# Fitting a nanobody to a Corynebacterium thioredoxin family protein

A leucine on a beta strand lies at the center of this site, touched by three side chains of the starting nanobody and surrounded by helices and loops. It belongs to the target, a thioredoxin family protein from Corynebacterium. None of these binders has been made or tested, and all structures and binding effects are predictions.

Target sequence: MKQVELMVRATCGSCERVAAQIAPVVEQCGAQLTLVDVDASPSLNAEFGDRVPVVVIDGEEFACWEVDNADLAEALSE

Starting nanobody: EVQLVESGGGLVQAGGSLRLSCAASGFTVSRYIMTWYRQAPGKEREWVAAIMPGGWTVYADSVKGRFTISRDNSKNTVYLQMNSLKPEDTAVYYCNVAFYDDDDYKEPYWGQGTQVTVSS

Residues are numbered sequentially along each chain, not by an antibody scheme. Each mutant is made from the working design, the best one so far, and compared with it.

## The central strand

Ala50, in the binder's CDR2 loop, has no steady contact with the target. Is the Ala50 to Phe mutant worth synthesizing for tighter binding?

Yes, it is predicted to bind better, and it becomes the working design. The ring lies against target Leu33, Thr34 and Leu35, probably covering a largely nonpolar surface that alanine cannot reach. Elsewhere, binder Tyr37 leaves target Gln32, and binder Glu46 is no longer near the like charge of target Glu27.

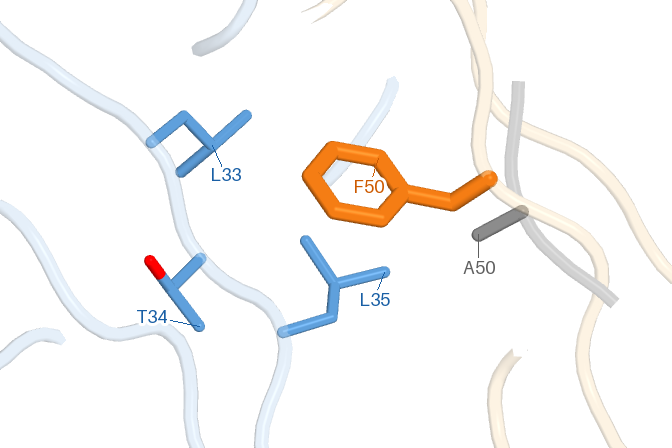
Ala50 to Phe, with the old side chain in gray, the new one in orange, and target Leu33, Thr34 and Leu35 in blue. Dashes in these pictures mark polar contacts in a single prediction; the description keeps to bonds found in a majority of the models.

## The flanking aromatic residues

Binder Tyr100, in CDR3, rests on target Val36. Is Tyr100 to Ile predicted to strengthen or weaken binding?

It is predicted to weaken it, so tyrosine stays. Isoleucine touches target Leu44 but gives up Val36, suggesting that a short, branched side chain cannot cover this patch as a broad ring does.

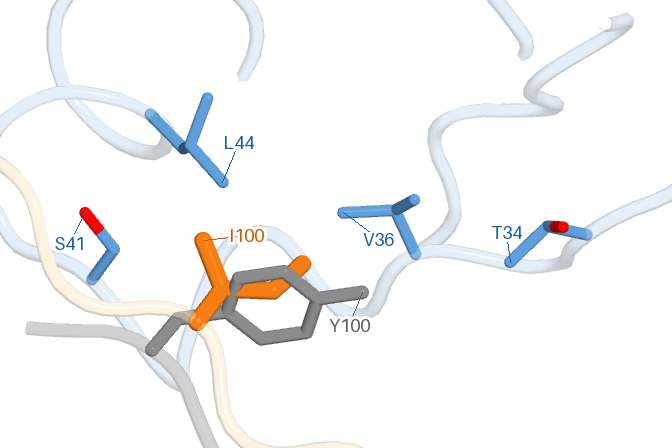
Tyr100 to Ile beside target Thr34, Val36, Ser41 and Leu44.

Binder Trp56, in CDR2, contacts target Val8, Cys15, Glu16, Ala19 and Leu35 and hydrogen bonds to the backbone of Ala10. Does the Trp56 to Arg mutant gain or lose affinity?

It loses a great deal of predicted affinity and is dropped. The mutant cannot be placed on the target with confidence, so its contacts are unknown. A flexible, charged side chain is presumably a poor replacement for an indole, which offers both a wide nonpolar face and a hydrogen bond donor.

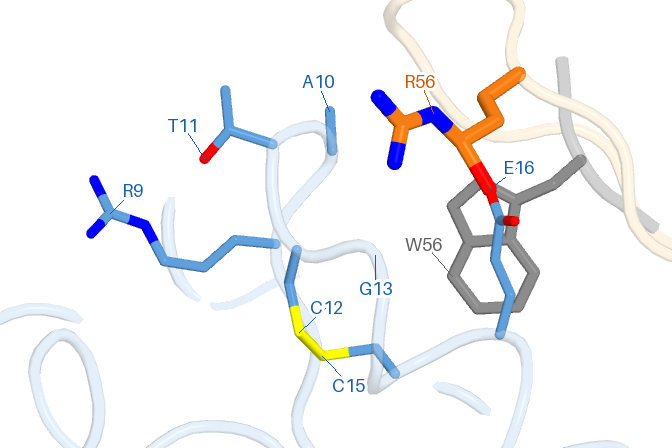
Trp56 to Arg with nearby target residues, including Ala10, Cys12, Cys15 and Glu16.

## CDR3 and its neighbors on the target

Binder Ala98, in CDR3, makes no lasting contact with the target. Does Ala98 to Asp compromise binding?

No, it strengthens predicted binding and is carried forward. Asp98 only grazes target Thr34, but binder Asp104 gains a hydrogen bond to target Ser41 and settles against Ser43. The benefit may therefore be indirect, arising from how the loop sits.

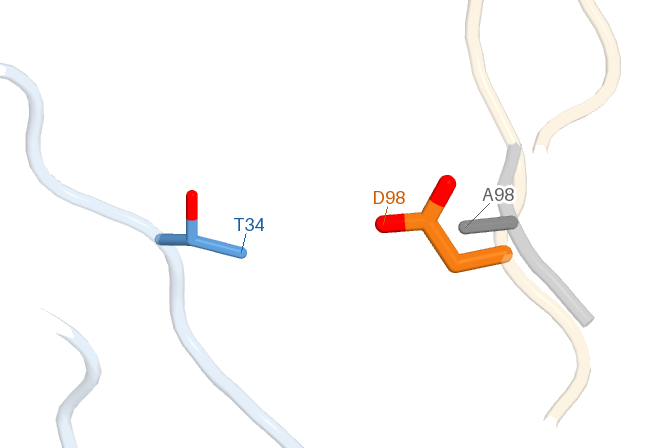
Ala98 to Asp next to target Thr34.

Binder Tyr100 now touches both Val36 and Leu44 of the target. Is Tyr100 to Phe worth making if the goal is tighter binding?

No, it is predicted to bind far worse and is not kept. Phenylalanine holds on to target Val36 but loses Leu44, and binder Asp104 loses its newly gained contacts with target Ser41 and Ser43. The tyrosine hydroxyl may help orient the loop along this partly polar surface.

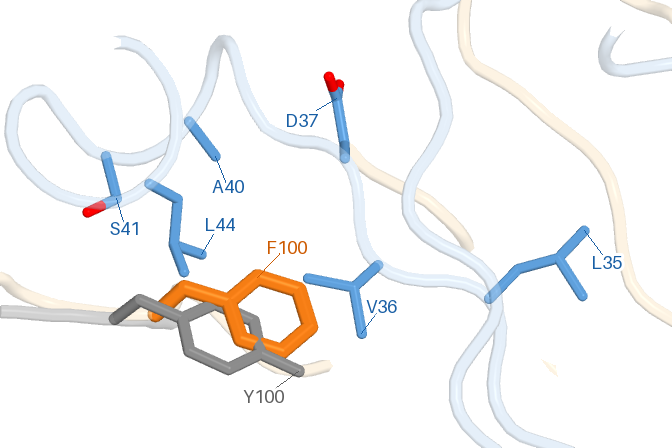
Tyr100 to Phe among target Leu35, Val36, Asp37, Ala40, Ser41 and Leu44.

Farther along CDR3, binder Glu107 has no regular partner on the target. Is Glu107 to Tyr expected to strengthen or weaken binding?

Neither: predicted binding stays about the same, and glutamate remains. Tyrosine finds no partner either, which likely explains why exchanging a charge for a ring matters so little.

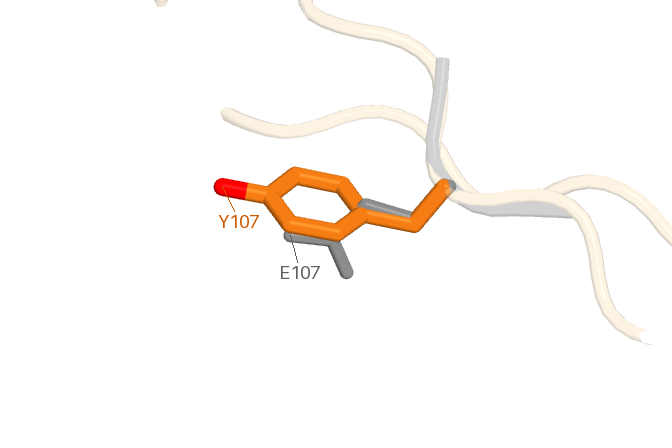
Glu107 to Tyr, with no target residue near enough to draw.

Does replacing binder Tyr100, which still lies on target Val36 and Leu44, with Trp gain or lose affinity?

Predicted affinity is roughly conserved, and the working design keeps tyrosine. Tryptophan preserves both contacts and adds target Ala40 without a clear benefit. Like tyrosine, it is an aromatic with a polar group, which may be what this position needs.

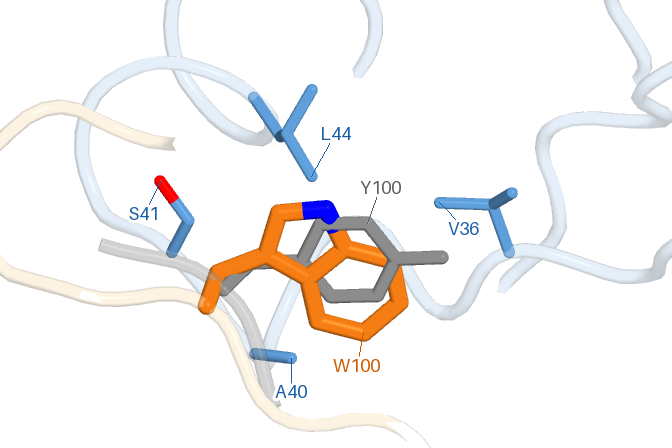
Tyr100 to Trp against target Val36, Ala40, Ser41 and Leu44.

## The end of the central strand

Binder Ile33, in CDR1, sits against target Leu35, Val36 and Asp37. Does Ile33 to Val compromise binding?

It does not; predicted binding improves, and valine joins the working design. The smaller side chain only brushes target Leu35 and Asp37, while binder Trp47 trades a backbone hydrogen bond with target Gln32 for packing against it. These contacts do not readily explain the gain, though less bulk may let the surfaces settle together.

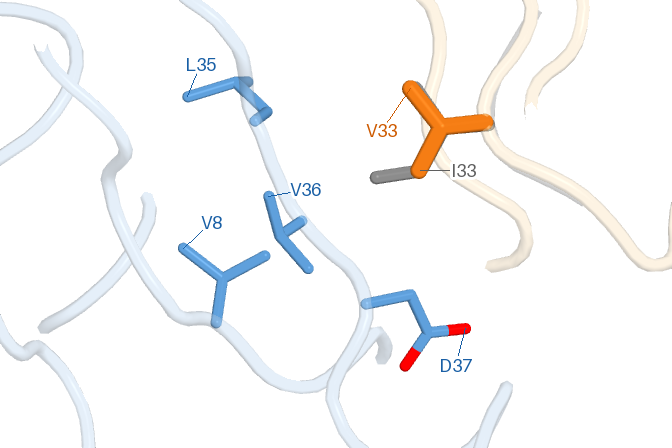
Ile33 to Val near target Val8, Leu35, Val36 and Asp37.

With Val33 in the binder, Tyr100 continues to touch target Val36 and Leu44. Is Tyr100 to Phe worth synthesizing in this setting?

No, it is again expected to bind worse, and tyrosine is retained. This time phenylalanine keeps both contacts and also reaches target Ser41, so lost packing cannot account for the result. The missing hydroxyl is the common factor, although no specific hydrogen bond from it is evident.

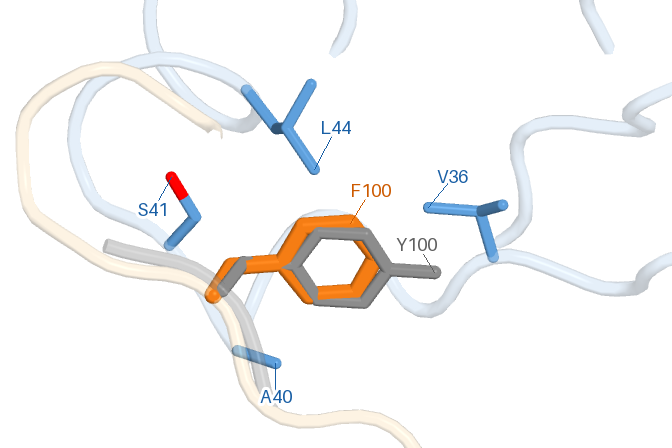
Tyr100 to Phe alongside target Val36, Ala40, Ser41 and Leu44.

## Around target Val8 and Ala10

Binder Met52, in CDR2, lies across target Val8 and Leu35. Should Met52 to Val strengthen or weaken binding?

The prediction is weaker binding, so methionine stays. Valine touches target Ala10 instead, and three other binder contacts disappear: Pro53 with target Ala10, Val58 with target Leu35, and Trp47 with target Gln32. Binder Glu46 also comes near the like charge of target Glu27. Methionine's length and flexibility probably let it reach a nonpolar patch that valine cannot.

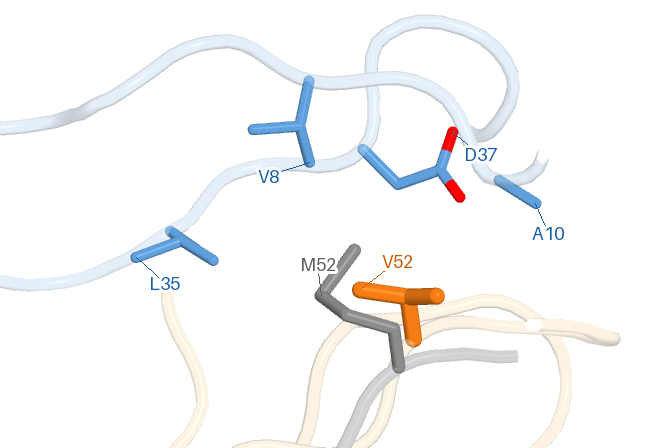
Met52 to Val with target Val8, Ala10, Leu35 and Asp37.

Next in CDR2, binder Pro53 leans on target Ala10. Does Pro53 to Ser raise or lower affinity?

It sharply lowers predicted affinity and is set aside. Serine hydrogen bonds to target Asp37, and binder Tyr32, Val33 and Tyr37 gain contacts with target Ala40, Leu35 and Leu33, respectively. However, the binder's framework loses the contact of Glu44 with target Met1 and those of Arg45 and Trp47 with target Gln32. Proline may hold CDR2 in a shape worth more than a new hydrogen bond.

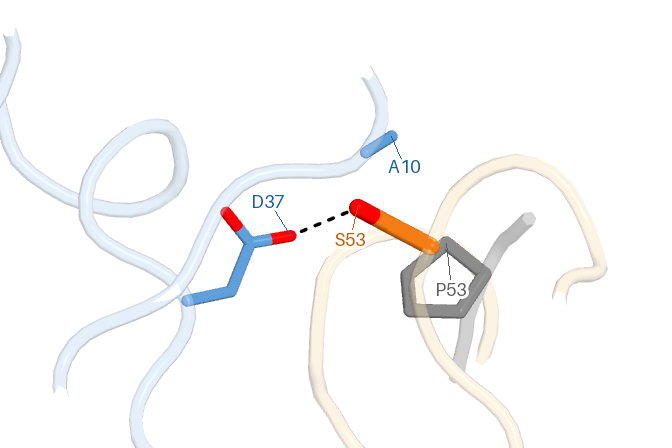
Pro53 to Ser beside target Ala10 and Asp37.

Binder Val33 makes only light contact with target Leu35 and Asp37. Does Val33 to Tyr compromise binding?

Yes, predicted binding suffers badly, and valine is kept. No reliable bound arrangement emerges for this mutant. Since valine also outperforms isoleucine, the likely explanation is that this position has little room.

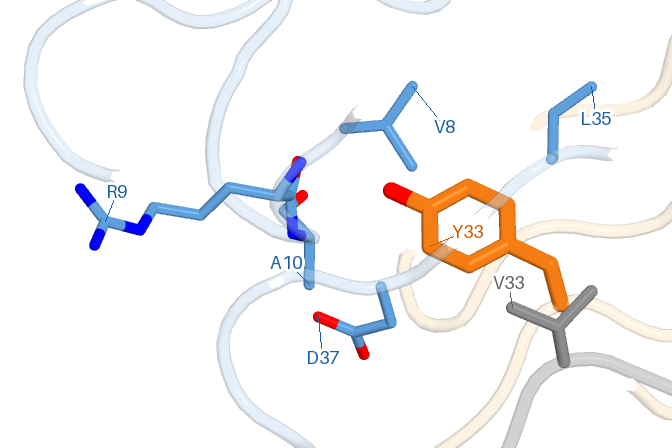
Val33 to Tyr among target Val8, Arg9, Ala10, Leu35 and Asp37.

Binder Gly54, in CDR2, just reaches target Ala10. Is Gly54 to Lys worth making for a tighter complex?

No, modelled binding is far worse, so glycine remains. Lysine finds no steady partner, and the nanobody shifts on the target. Binder Val33 and Tyr37 gain contacts on the central strand, but the framework loses those with target Met1 and Gln32, and binder Glu46 approaches target Glu27. The loop may depend on glycine's small size or backbone freedom.

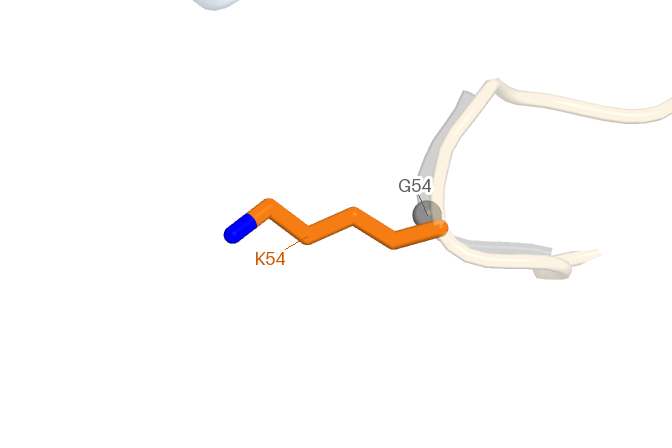
Gly54 to Lys, with the old binder overlaid on the new pose and no target residue close enough to draw.

## The CDR3 rim

Binder Asp103 has no consistent contact with the target. Is Asp103 to Asn predicted to tighten or loosen binding?

Neither; computed binding is about the same, and the substitution is not adopted. Asparagine also stays clear of the target, while binder Trp47 exchanges target Ala23 for Val26. The charge at this position seems to matter little.

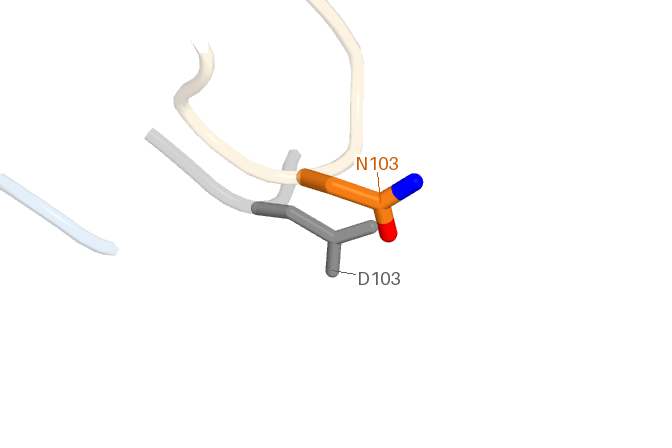
Asp103 to Asn, with no target residue within drawing range.

## The CDR2 face

Binder Phe50 covers target Leu33, Thr34 and Leu35. Does the reversion Phe50 to Ala gain or lose affinity?

It loses much of its predicted affinity, so phenylalanine stays. Alanine makes no steady contact, and binder Trp47 comes away from target Gln32. Binder Asp61 is no longer near the like charge of target Glu27, but any relief evidently fails to make up for uncovering the strand.

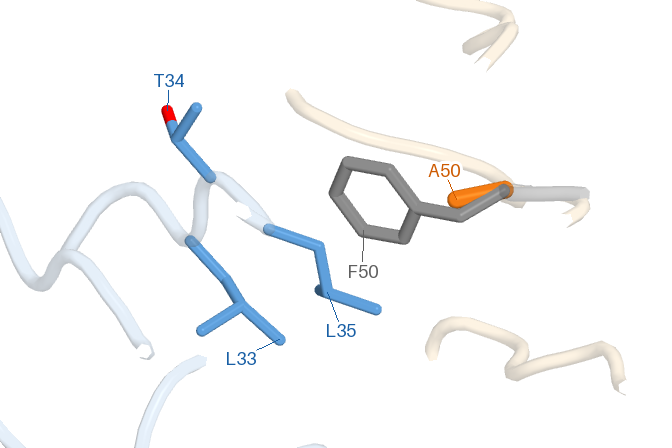
Phe50 to Ala over target Leu33, Thr34 and Leu35.

Binder Pro53 still rests against target Ala10. Does Pro53 to Ala compromise binding?

Yes, it is predicted to do so severely, and proline is retained. The mutant has no trustworthy pose from which to read contacts. Because polar serine and nonpolar alanine both fare badly, proline's ring and its constraint on the backbone are probably what count.

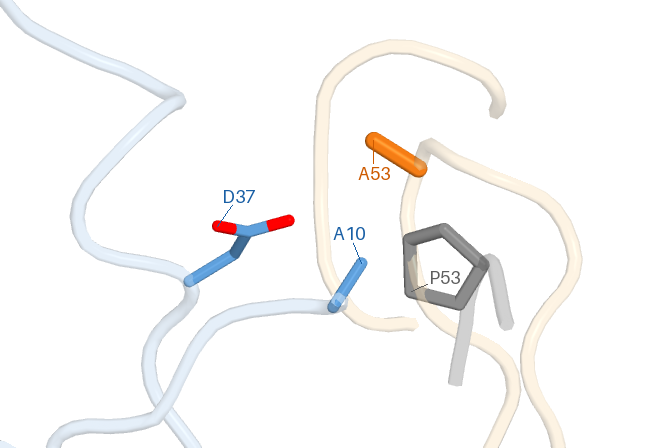
Pro53 to Ala near target Ala10 and Asp37.

## The whole interface

The best design carries Ala50 to Phe, Ala98 to Asp and Ile33 to Val. It is predicted to bind far better than the starting nanobody, with moderate confidence in the modelled interface.

Final sequence: EVQLVESGGGLVQAGGSLRLSCAASGFTVSRYVMTWYRQAPGKEREWVAFIMPGGWTVYADSVKGRFTISRDNSKNTVYLQMNSLKPEDTAVYYCNVDFYDDDDYKEPYWGQGTQVTVSS

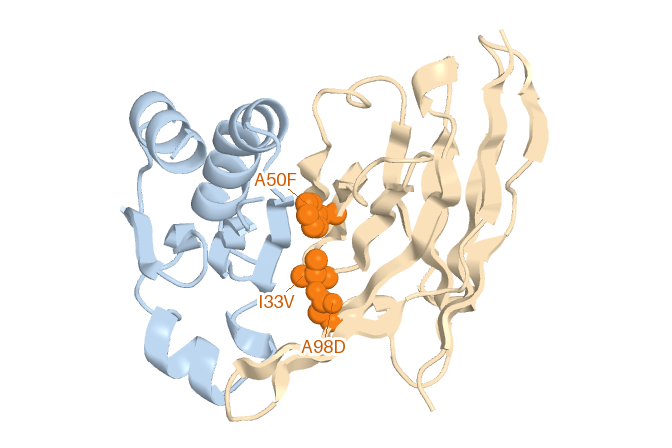
The final complex, with the target in pale blue, the binder in pale orange, and side chains that differ from the start as orange spheres.

The predictions favor a binder that covers target Leu35 and its neighbors with nonpolar side chains. CDR2 does most of this: Phe50 lies on the strand, Met52 reaches target Val8, Val58 meets target Ala19, and Trp56 combines broad packing with a hydrogen bond to the target backbone. Pro53 and Gly54 appear to shape that loop, and in CDR1 the compact Val33 is preferred.

In CDR3, the predictions favor tyrosine or tryptophan at position 100, against target Val36 and Leu44. They also favor Asp98, which may help binder Asp104 engage target Ser41 and Ser43. Binder positions 103 and 107 tolerate the substitutions tried.

The changes to avoid are shrinking binder residue 50 or 52, enlarging residue 33, replacing Pro53, putting a long cationic side chain at 54 or 56, and using a purely nonpolar one at 100. The framework's contacts with target Met1 and Gln32 also look worth preserving, since several mutants with weaker predicted binding lose them.